# Engineering a nanobody against a FeoA-like domain

The target is ferrous iron transporter FeoA-like domain-containing protein.

Target sequence: MTLDLAVRGQKIEVVKIPDANIRAQAIRLGIYEGAQLICSEKLPAGPIILQNRMQEIAIGRNLAKKISIKAV

Starting nanobody, numbered sequentially rather than by an antibody scheme: ELQLVESGGGLVQAGGSLTVSCAASGFTLGNYLMHWSRQAPGKERELVATINSGGNIYYADTVKGRFTISRDNAKNTLYLQMNSLKPEDTAMYYCARIGYLGRGYSYWGQGTQVTVSG

In silico complex, binder last:
């Protein structure tokens, strides 16, 4: 499934991040293929907020549709 | 220099009200996704309320109907008005500018303590 379909509070594993530049930035935030994260919030008509330890980052819905995940 | 400084926390009785503030410097607050999060001792950090650059607002279910996020762009300040406070609302409250993946990082303040007794 894709990240835009995650629900609030869901623990997910990142399967694929297609853009190399996005993948490189994401690694610095602990967001990489195989990483386990929590979808901490899903804003209506807005971004998805991912939580990793003490960090939170917004992911726009267009990008979230391109990121493959699986439920954990 | 980018700074977020929270203030206005304190001790309040259950059922009471309190407003916390976050003064931003080094950027224009109204152009960014801003939120309040909180962390109680022994618990994970929880998103409380969010306001985006377009003024769209979201609340966590646990505070919906009791808390109001707002901003004053002239003062470059974010607010969280908390009504009908419960002991479960006791936490350190953090202001944040939330970054979008691919465009930047998130920045956090040091927090302001809110303690609800009774």
């Amino acid at each position: 499934m894709t990240l835009d379909l995650a629900v609030r509070g869901q623990k997910i594993e990142v399967v694929k991040i297609p853009d190399a530049n996005i993948r490189a930035q994401a690694i610095r935030l602990g967001i990489y293929e195989g990483a386990q994260l929590i979808c901490s919030e899903k804003l209506p008509a807005g971004p998805i907020i991912l939580q990793n330890r003490m960090q939170e980052i917004a992911i726009g819905r267009n990008l979230a549709k391109k990121i493959s995940i699986k439920a954990v | 220099e980018l700074q977020l400084v929270e203030s206005g926390g304190g001790l309040v009785q259950a059922g009471g009200s309190l407003t916390v503030s976050c003064a931003a410097s080094g950027f224009t607050l109204g152009n960014y996704l801003m939120h309040w999060s909180r962390q109680a001792p022994g618990k994970e950090r929880e998103l409380v309320a969010t306001i985006n650059s377009g003024g769209n607002i979201y609340y966590a279910d646990t505070v919906k109907g009791r808390f109001t996020i707002s901003r004053d762009n002239a003062k470059n300040t974010l607010y969280l008005q908390m009504n009908s406070l419960k002991p479960e609302d006791t936490a350190m409250y953090y202001c944040a500018r939330i970054g979008y993946l691919g465009r930047g990082y998130s920045y956090w303040g040091q927090g302001t303590q809110v303690t609800v007794s009774g």

Every structure and binding outcome here is a computational prediction, not a measurement.

## G99R + Y100L

Computed binding goes down sharply with G99R + Y100L. In the starting CDR3, Gly99 makes a backbone-to-backbone hydrogen bond with target Ala58, while Tyr100 rests against target Pro47, Ala58 and Gly60. The mutant cannot be placed reliably on the target. Arginine may crowd the backbone pairing, though either replacement could be responsible.

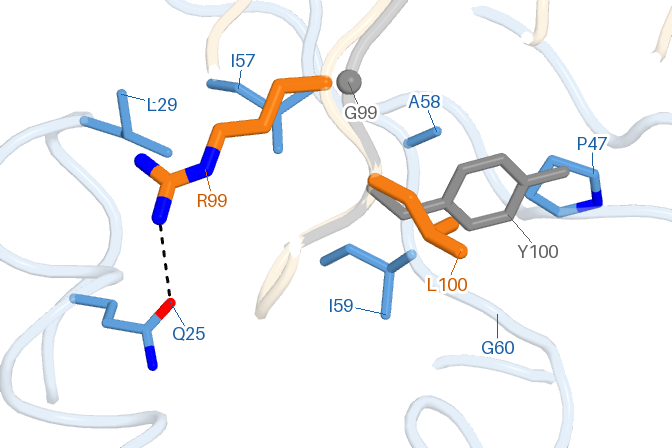
G99R + Y100L near target Pro47, Ala58 and Gly60, with old side chains gray, new ones orange and target residues blue. Each close-up shows one of several predicted models, with close polar atoms joined by dashes; some don't hold up in repeat predictions, and the text doesn't count them.

## G102S

G102S is predicted to bind more weakly than the starting design. The backbone of CDR3 Gly102 hydrogen-bonds to target Gln25, and with serine the binding mode becomes uncertain. The loop may need glycine's small size or conformational freedom here.

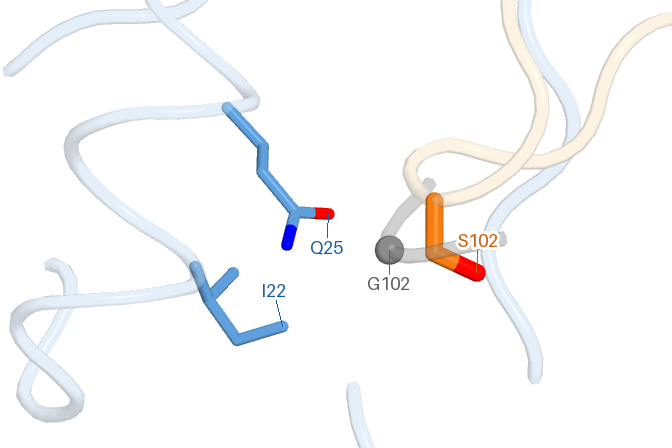
G102S beside target Ile22 and Gln25.

## Y105R

Y105R is predicted to be tolerated, with no clear gain, and is not kept. CDR3 Tyr105 hydrogen-bonds to target Arg28 and leans on target Leu29, whereas arginine finds no consistent partner. Binder Leu101 and Gly102 also lose touch with target Gln25, so these contacts appear dispensable here.

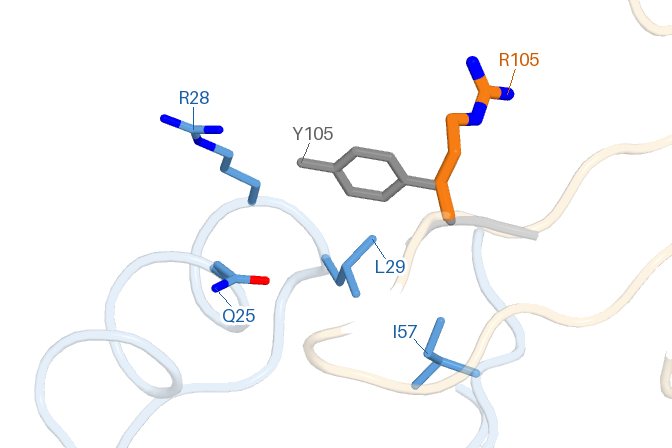
Y105R with target Gln25, Arg28 and Leu29.

## Y58K

Y58K leaves computed binding about level, so the starting design remains the current lead. CDR2 Tyr58 lies against target Leu43 and Pro44. Lysine keeps both contacts and also reaches target Glu41, its long hydrocarbon stem perhaps standing in for the ring.

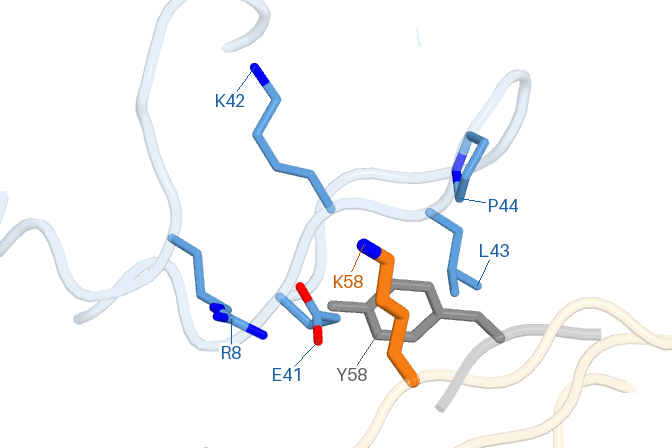
Y58K near target Glu41, Leu43 and Pro44.

## T50L + I98R

T50L + I98R comes out behind in the prediction. CDR2 Thr50 only grazes target Leu43, while CDR3 Ile98 sits on target Ile57 and Ala58. No dependable complex emerges for the mutant. Burying a charge on that nonpolar patch could be costly, but the replacements are not tested separately.

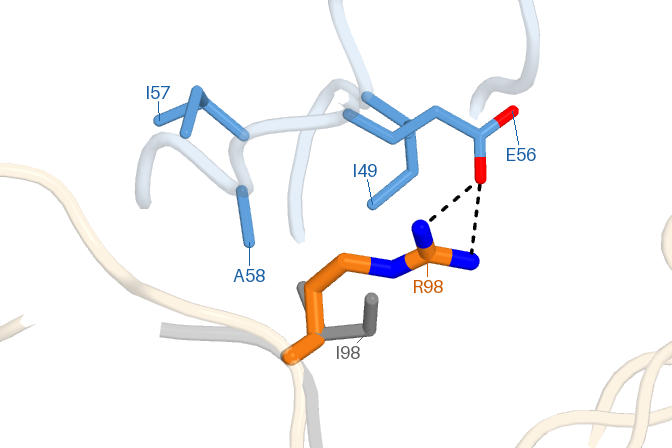
I98R among target Ile49, Glu56, Ile57 and Ala58.

## G99R + G102D

G99R + G102D is predicted to be damaging. It replaces two CDR3 glycines whose backbones hydrogen-bond to target Ala58 and Gln25, respectively. Added side chains may distort the loop, although the mutant's placement is too uncertain to show this.

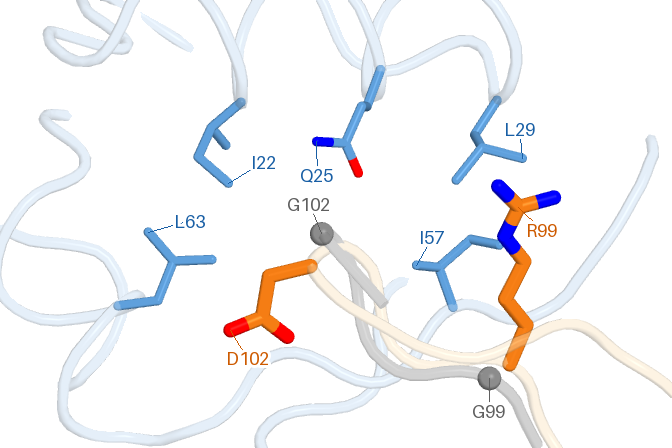
G99R + G102D near target Ile22, Gln25 and Ile57.

## Y58G + Y105R

With Y58G + Y105R, computed binding goes up, and this mutant becomes the current lead. Binder Gly58 merely brushes target Glu41 and Leu43, Arg105 again lacks a stable partner, and the contacts with target Gln25 disappear. Elsewhere, binder Leu33 and His35 now meet target Ile49, and binder Ser37 hydrogen-bonds to target Glu56.

Since Y105R alone is neutral, Y58G seems to make the difference in this background. Removing the ring may let the nanobody settle differently against the target's strands.

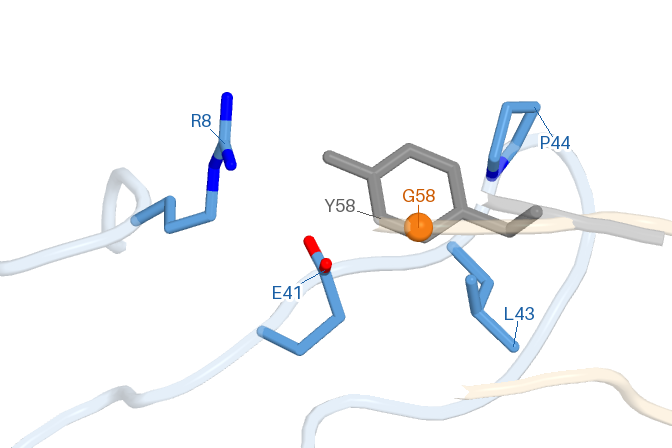
Y58G near target Glu41, Leu43 and Pro44.

## I98W + Y100E

I98W + Y100E falls far behind the current lead in the prediction. Binder Ile98 lies along target Glu56 to Ala58, and Tyr100 covers target Pro47, Ala58 and Gly60. Both contact points change at once, and no trustworthy structure shows which matters more.

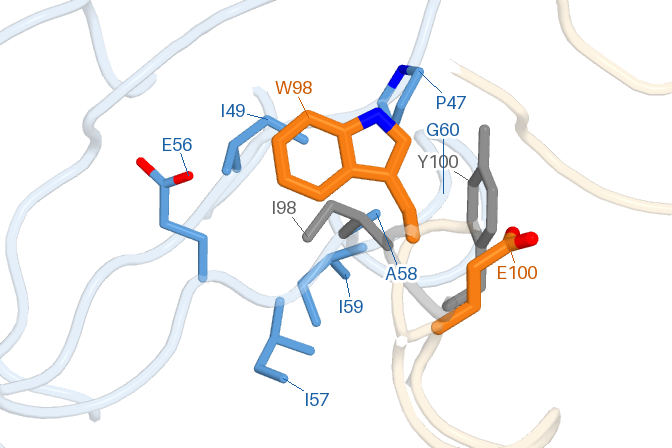
I98W + Y100E with target Pro47, Ile49, Glu56 and Ala58.

## N56D + G58N

N56D + G58N is predicted to bind much more weakly. CDR2 Asn56 hydrogen-bonds to the backbone of target Pro44, close to the light contacts of binder Gly58. Aspartate lacks asparagine's side-chain donor and might lose that bond, but the mutant's binding mode is unresolved and G58N may contribute.

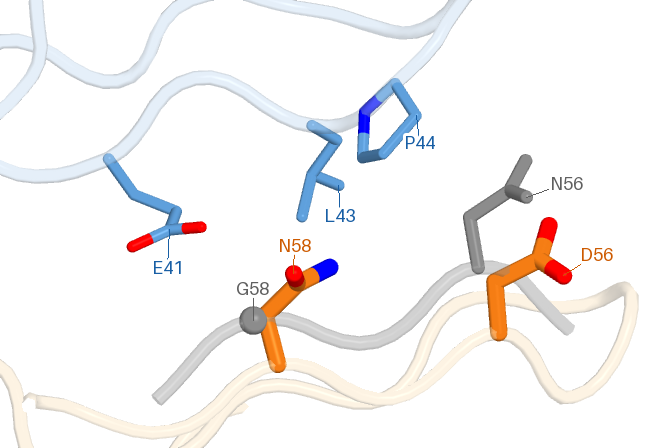
N56D + G58N beside target Glu41, Leu43 and Pro44.

## N52D

Computed binding hardly moves with N52D, which is not carried forward. Both asparagine and aspartate at this CDR2 position touch target Leu43, suggesting that shape matters more than charge here.

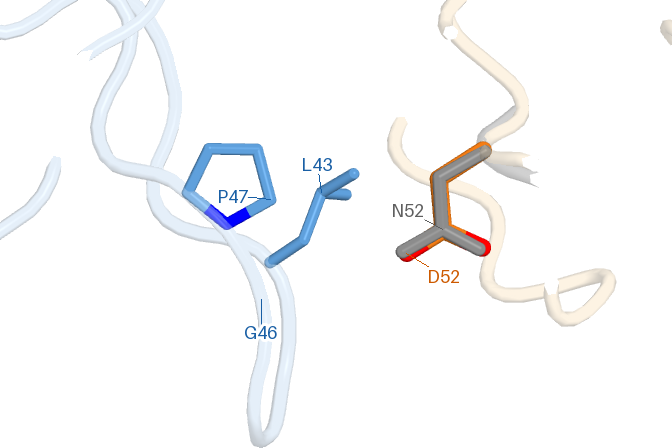
N52D near target Leu43, Gly46 and Pro47.

## G58Y + Y100E

G58Y + Y100E is predicted to be severely damaging. It restores the CDR2 tyrosine but takes the CDR3 ring away from target Pro47, Ala58 and Gly60, and the mutant finds no convincing fit. Suspicion falls on Y100E, which is shared with an earlier steep drop.

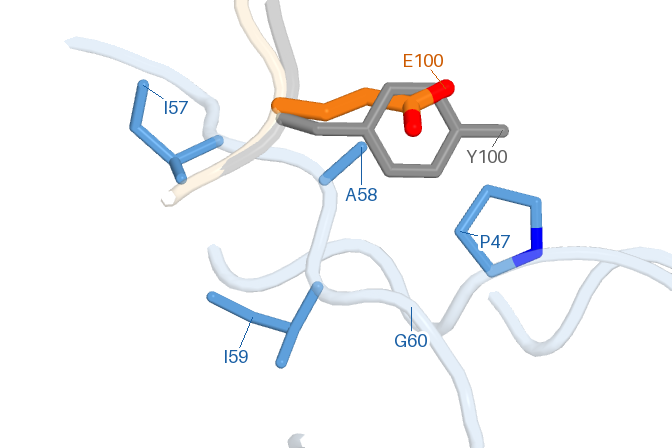
Y100E with target Pro47, Ala58 and Gly60.

## Y100E

Y100E alone sends computed binding far down, so the current lead stays Y58G + Y105R. The new contacts cannot be read reliably. In this background, the binder apparently depends on Tyr100 covering target Pro47, Ala58 and Gly60, a surface that offers a carboxylate little.

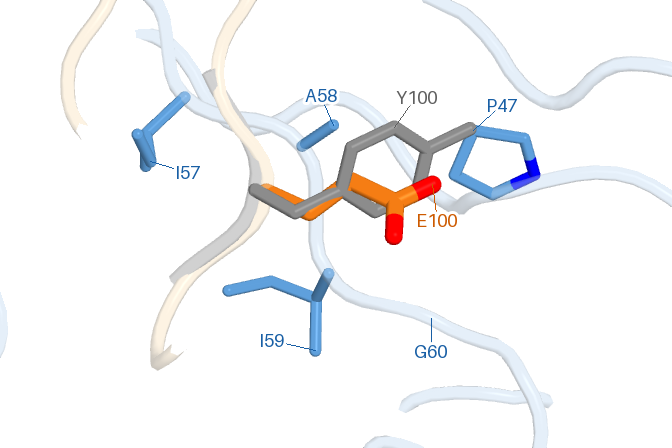
Y100E beside target Pro47 and Ile57 through Gly60.

## H35F + Y59N

The prediction puts H35F + Y59N behind the current lead. CDR1 His35 touches target Ile49 and hydrogen-bonds to target Glu56. Phenylalanine only rests against that glutamate, and binder Leu33 also loses target Ile49. CDR2 position 59 keeps its backbone hydrogen bond to target Arg8, so the contacts point toward H35F without isolating it.

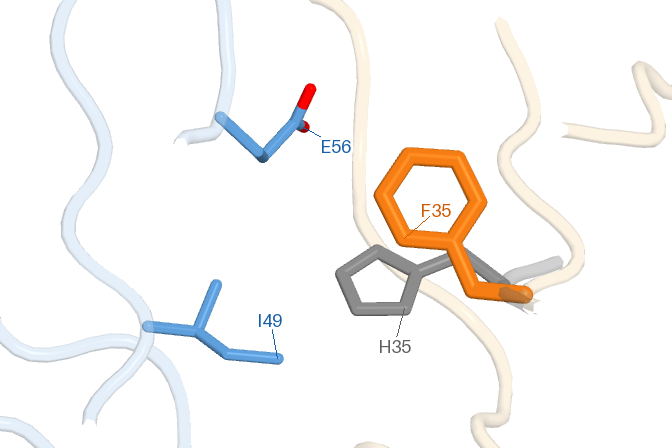
H35F with target Ile49 and Glu56.

## G58Y + I98W

G58Y + I98W is predicted to bind more tightly and becomes the current lead. The nanobody shifts, and its Tyr58 returns to target Leu43 and Pro44. Where binder Ile98 follows one strand, Trp98 spans target Glu41, Leu43, Ile49 and Glu56, hydrogen-bonding to the last. Binder Leu33 moves from target Ile49 to Leu43, and binder His35 releases target Ile49 and Glu56.

This mutant differs from the neutral Y105R mutant only by I98W, which supports crediting tryptophan. Its broad ring and NH donor plausibly suit a nonpolar patch edged by glutamates.

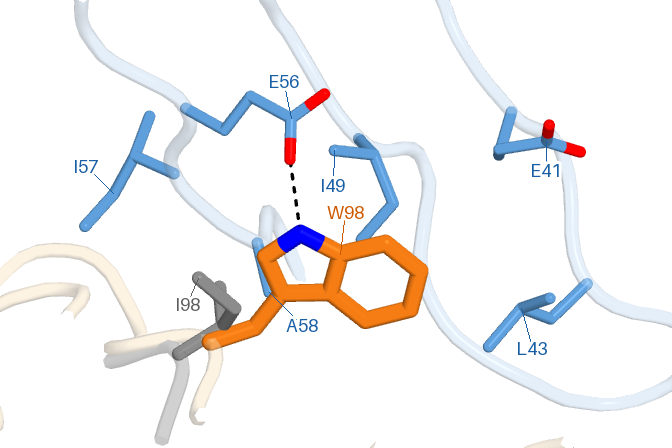
I98W among target Glu41, Leu43, Ile49 and Glu56.

## Y58F

Y58F comes out about even in the prediction, and tyrosine stays. Phenylalanine makes the same contacts with target Leu43 and Pro44, so the hydroxyl seems to add little.

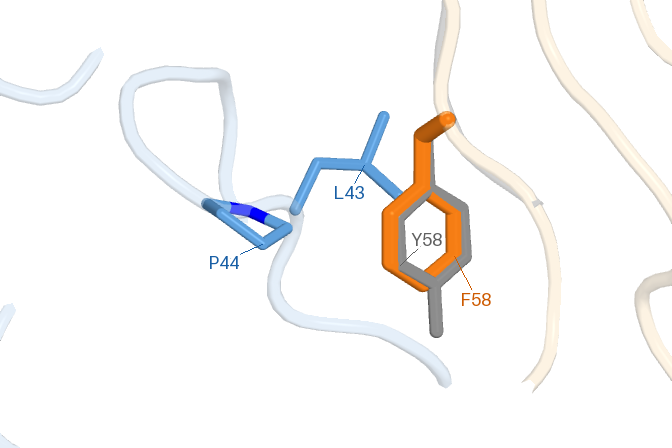
Y58F beside target Leu43 and Pro44.

## Y100E with Tyr58 and Trp98 present

Made in this background, Y100E is predicted to be advantageous and joins the current lead. Binder Tyr100 rests on target Pro47 and Ala58, whereas glutamate only skims target Leu29, Ile57 and Ala58.

The gains appear elsewhere. Target Glu56 forms a salt bridge with framework Arg45 and a backbone-to-backbone hydrogen bond with binder Gly99, and the backbone of binder Ser106 bonds to target Gln55. Meanwhile, binder Leu33 loosens from target Leu43 and Pro47, and Trp98 from target Glu41.

Perhaps, with Tyr58 and Trp98 anchoring the binder, shedding the ring lets CDR3 pair more closely with the target strand. Every Glu100 mutant missing either anchor does very poorly in the prediction.

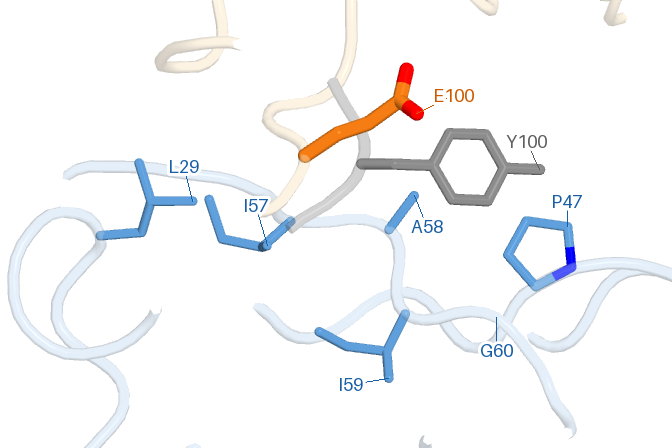
Y100E near target Leu29, Pro47, Ile57 and Ala58.

## L101H + G102T

Computed binding drops steeply with L101H + G102T. CDR3 Leu101 nestles against Gln25 and Ala26 on a target helix, and Gly102 lightly touches the same glutamine. A polar ring and a branched neighbor may fit poorly there, but no reliable structure confirms this.

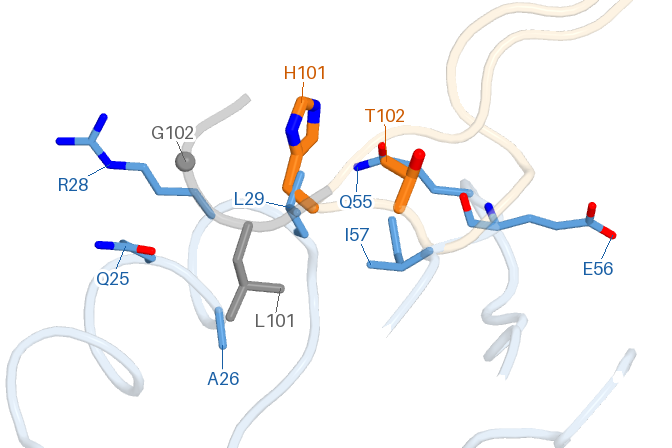
L101H + G102T laid onto the current lead's pose, near target Gln25, Ala26 and Leu29.

## G99N + E100D

G99N + E100D comes out far behind in the prediction. Binder Gly99 pairs with the backbone of target Glu56 and Ala58, while Glu100 makes only glancing contact. The mutant's placement is uncertain. Disturbed backbone pairing seems the likelier cause, though the shorter aspartate could also matter.

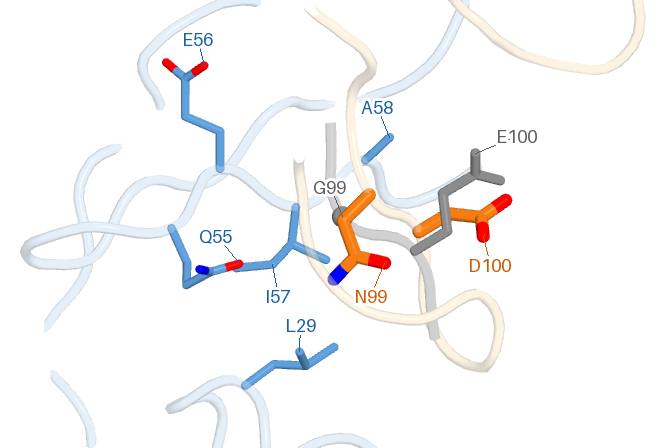
G99N + E100D alongside target Gln55 through Ala58.

## L33Y

L33Y comes out ahead in the prediction and is kept. CDR1 Leu33 scarcely reaches target Pro47 and Ala58, but tyrosine sits against target Leu43 and Pro47. It may fill space left by the removal of binder Tyr100. Binder Trp98 also gains contact with target Ala58 and Leu101 with target Ile59, while Gly102 recovers its backbone hydrogen bond to target Gln25.

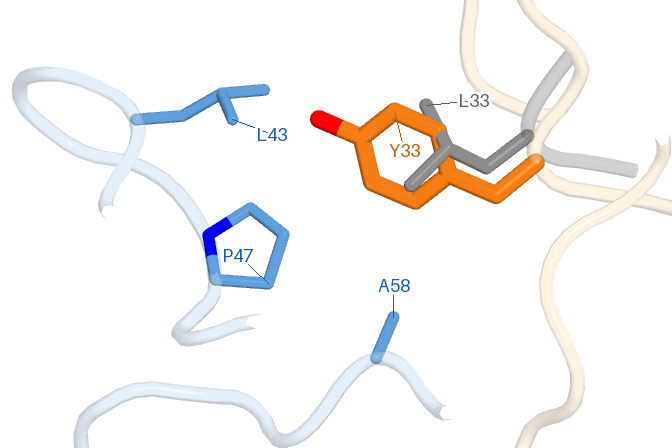
L33Y with target Leu43, Pro47 and Ala58.

## L33Y + I98W + Y100E + Y105R

The best design overall carries these four replacements. It is predicted to bind far more tightly than the starting nanobody, with a confidently modelled interface.

Final sequence: ELQLVESGGGLVQAGGSLTVSCAASGFTLGNYYMHWSRQAPGKERELVATINSGGNIYYADTVKGRFTISRDNAKNTLYLQMNSLKPEDTAMYYCARWGELGRGRSYWGQGTQVTVSG

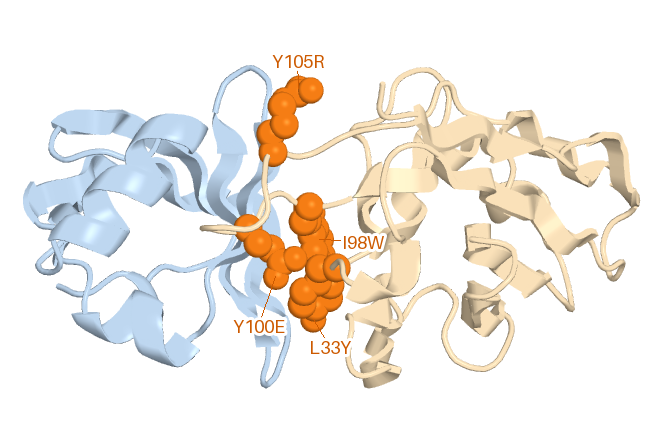
The final complex, with the target pale blue, the binder pale orange and side chains that differ from the start as orange spheres.

## What this target wants from a binder

The predictions favor aromatic side chains over the target's nonpolar patch of Leu43, Pro44, Pro47 and Ile49. Binder Tyr33 and Trp98 supply them, together with tyrosine or phenylalanine at position 58.

They also favor a CDR3 that hugs the target strand from Gln55 to Ala58, using Gly99 for backbone pairing and Ser106 for further hydrogen bonds. Target Glu56 is a hub, met by a hydrogen bond from binder Trp98 and the positive charge of binder Arg45. Against the target helix, the preferred binder residues are nonpolar Leu101 and small Gly102, while position 105 accepts tyrosine or arginine.

Binder position 100 depends on context: glutamate is favored only with both Tyr58 and Trp98 present. The predictions argue against replacing binder Gly102 and, on the weaker evidence of double mutants, against replacing Gly99 or introducing Phe35, Asp56, Arg98 or His101.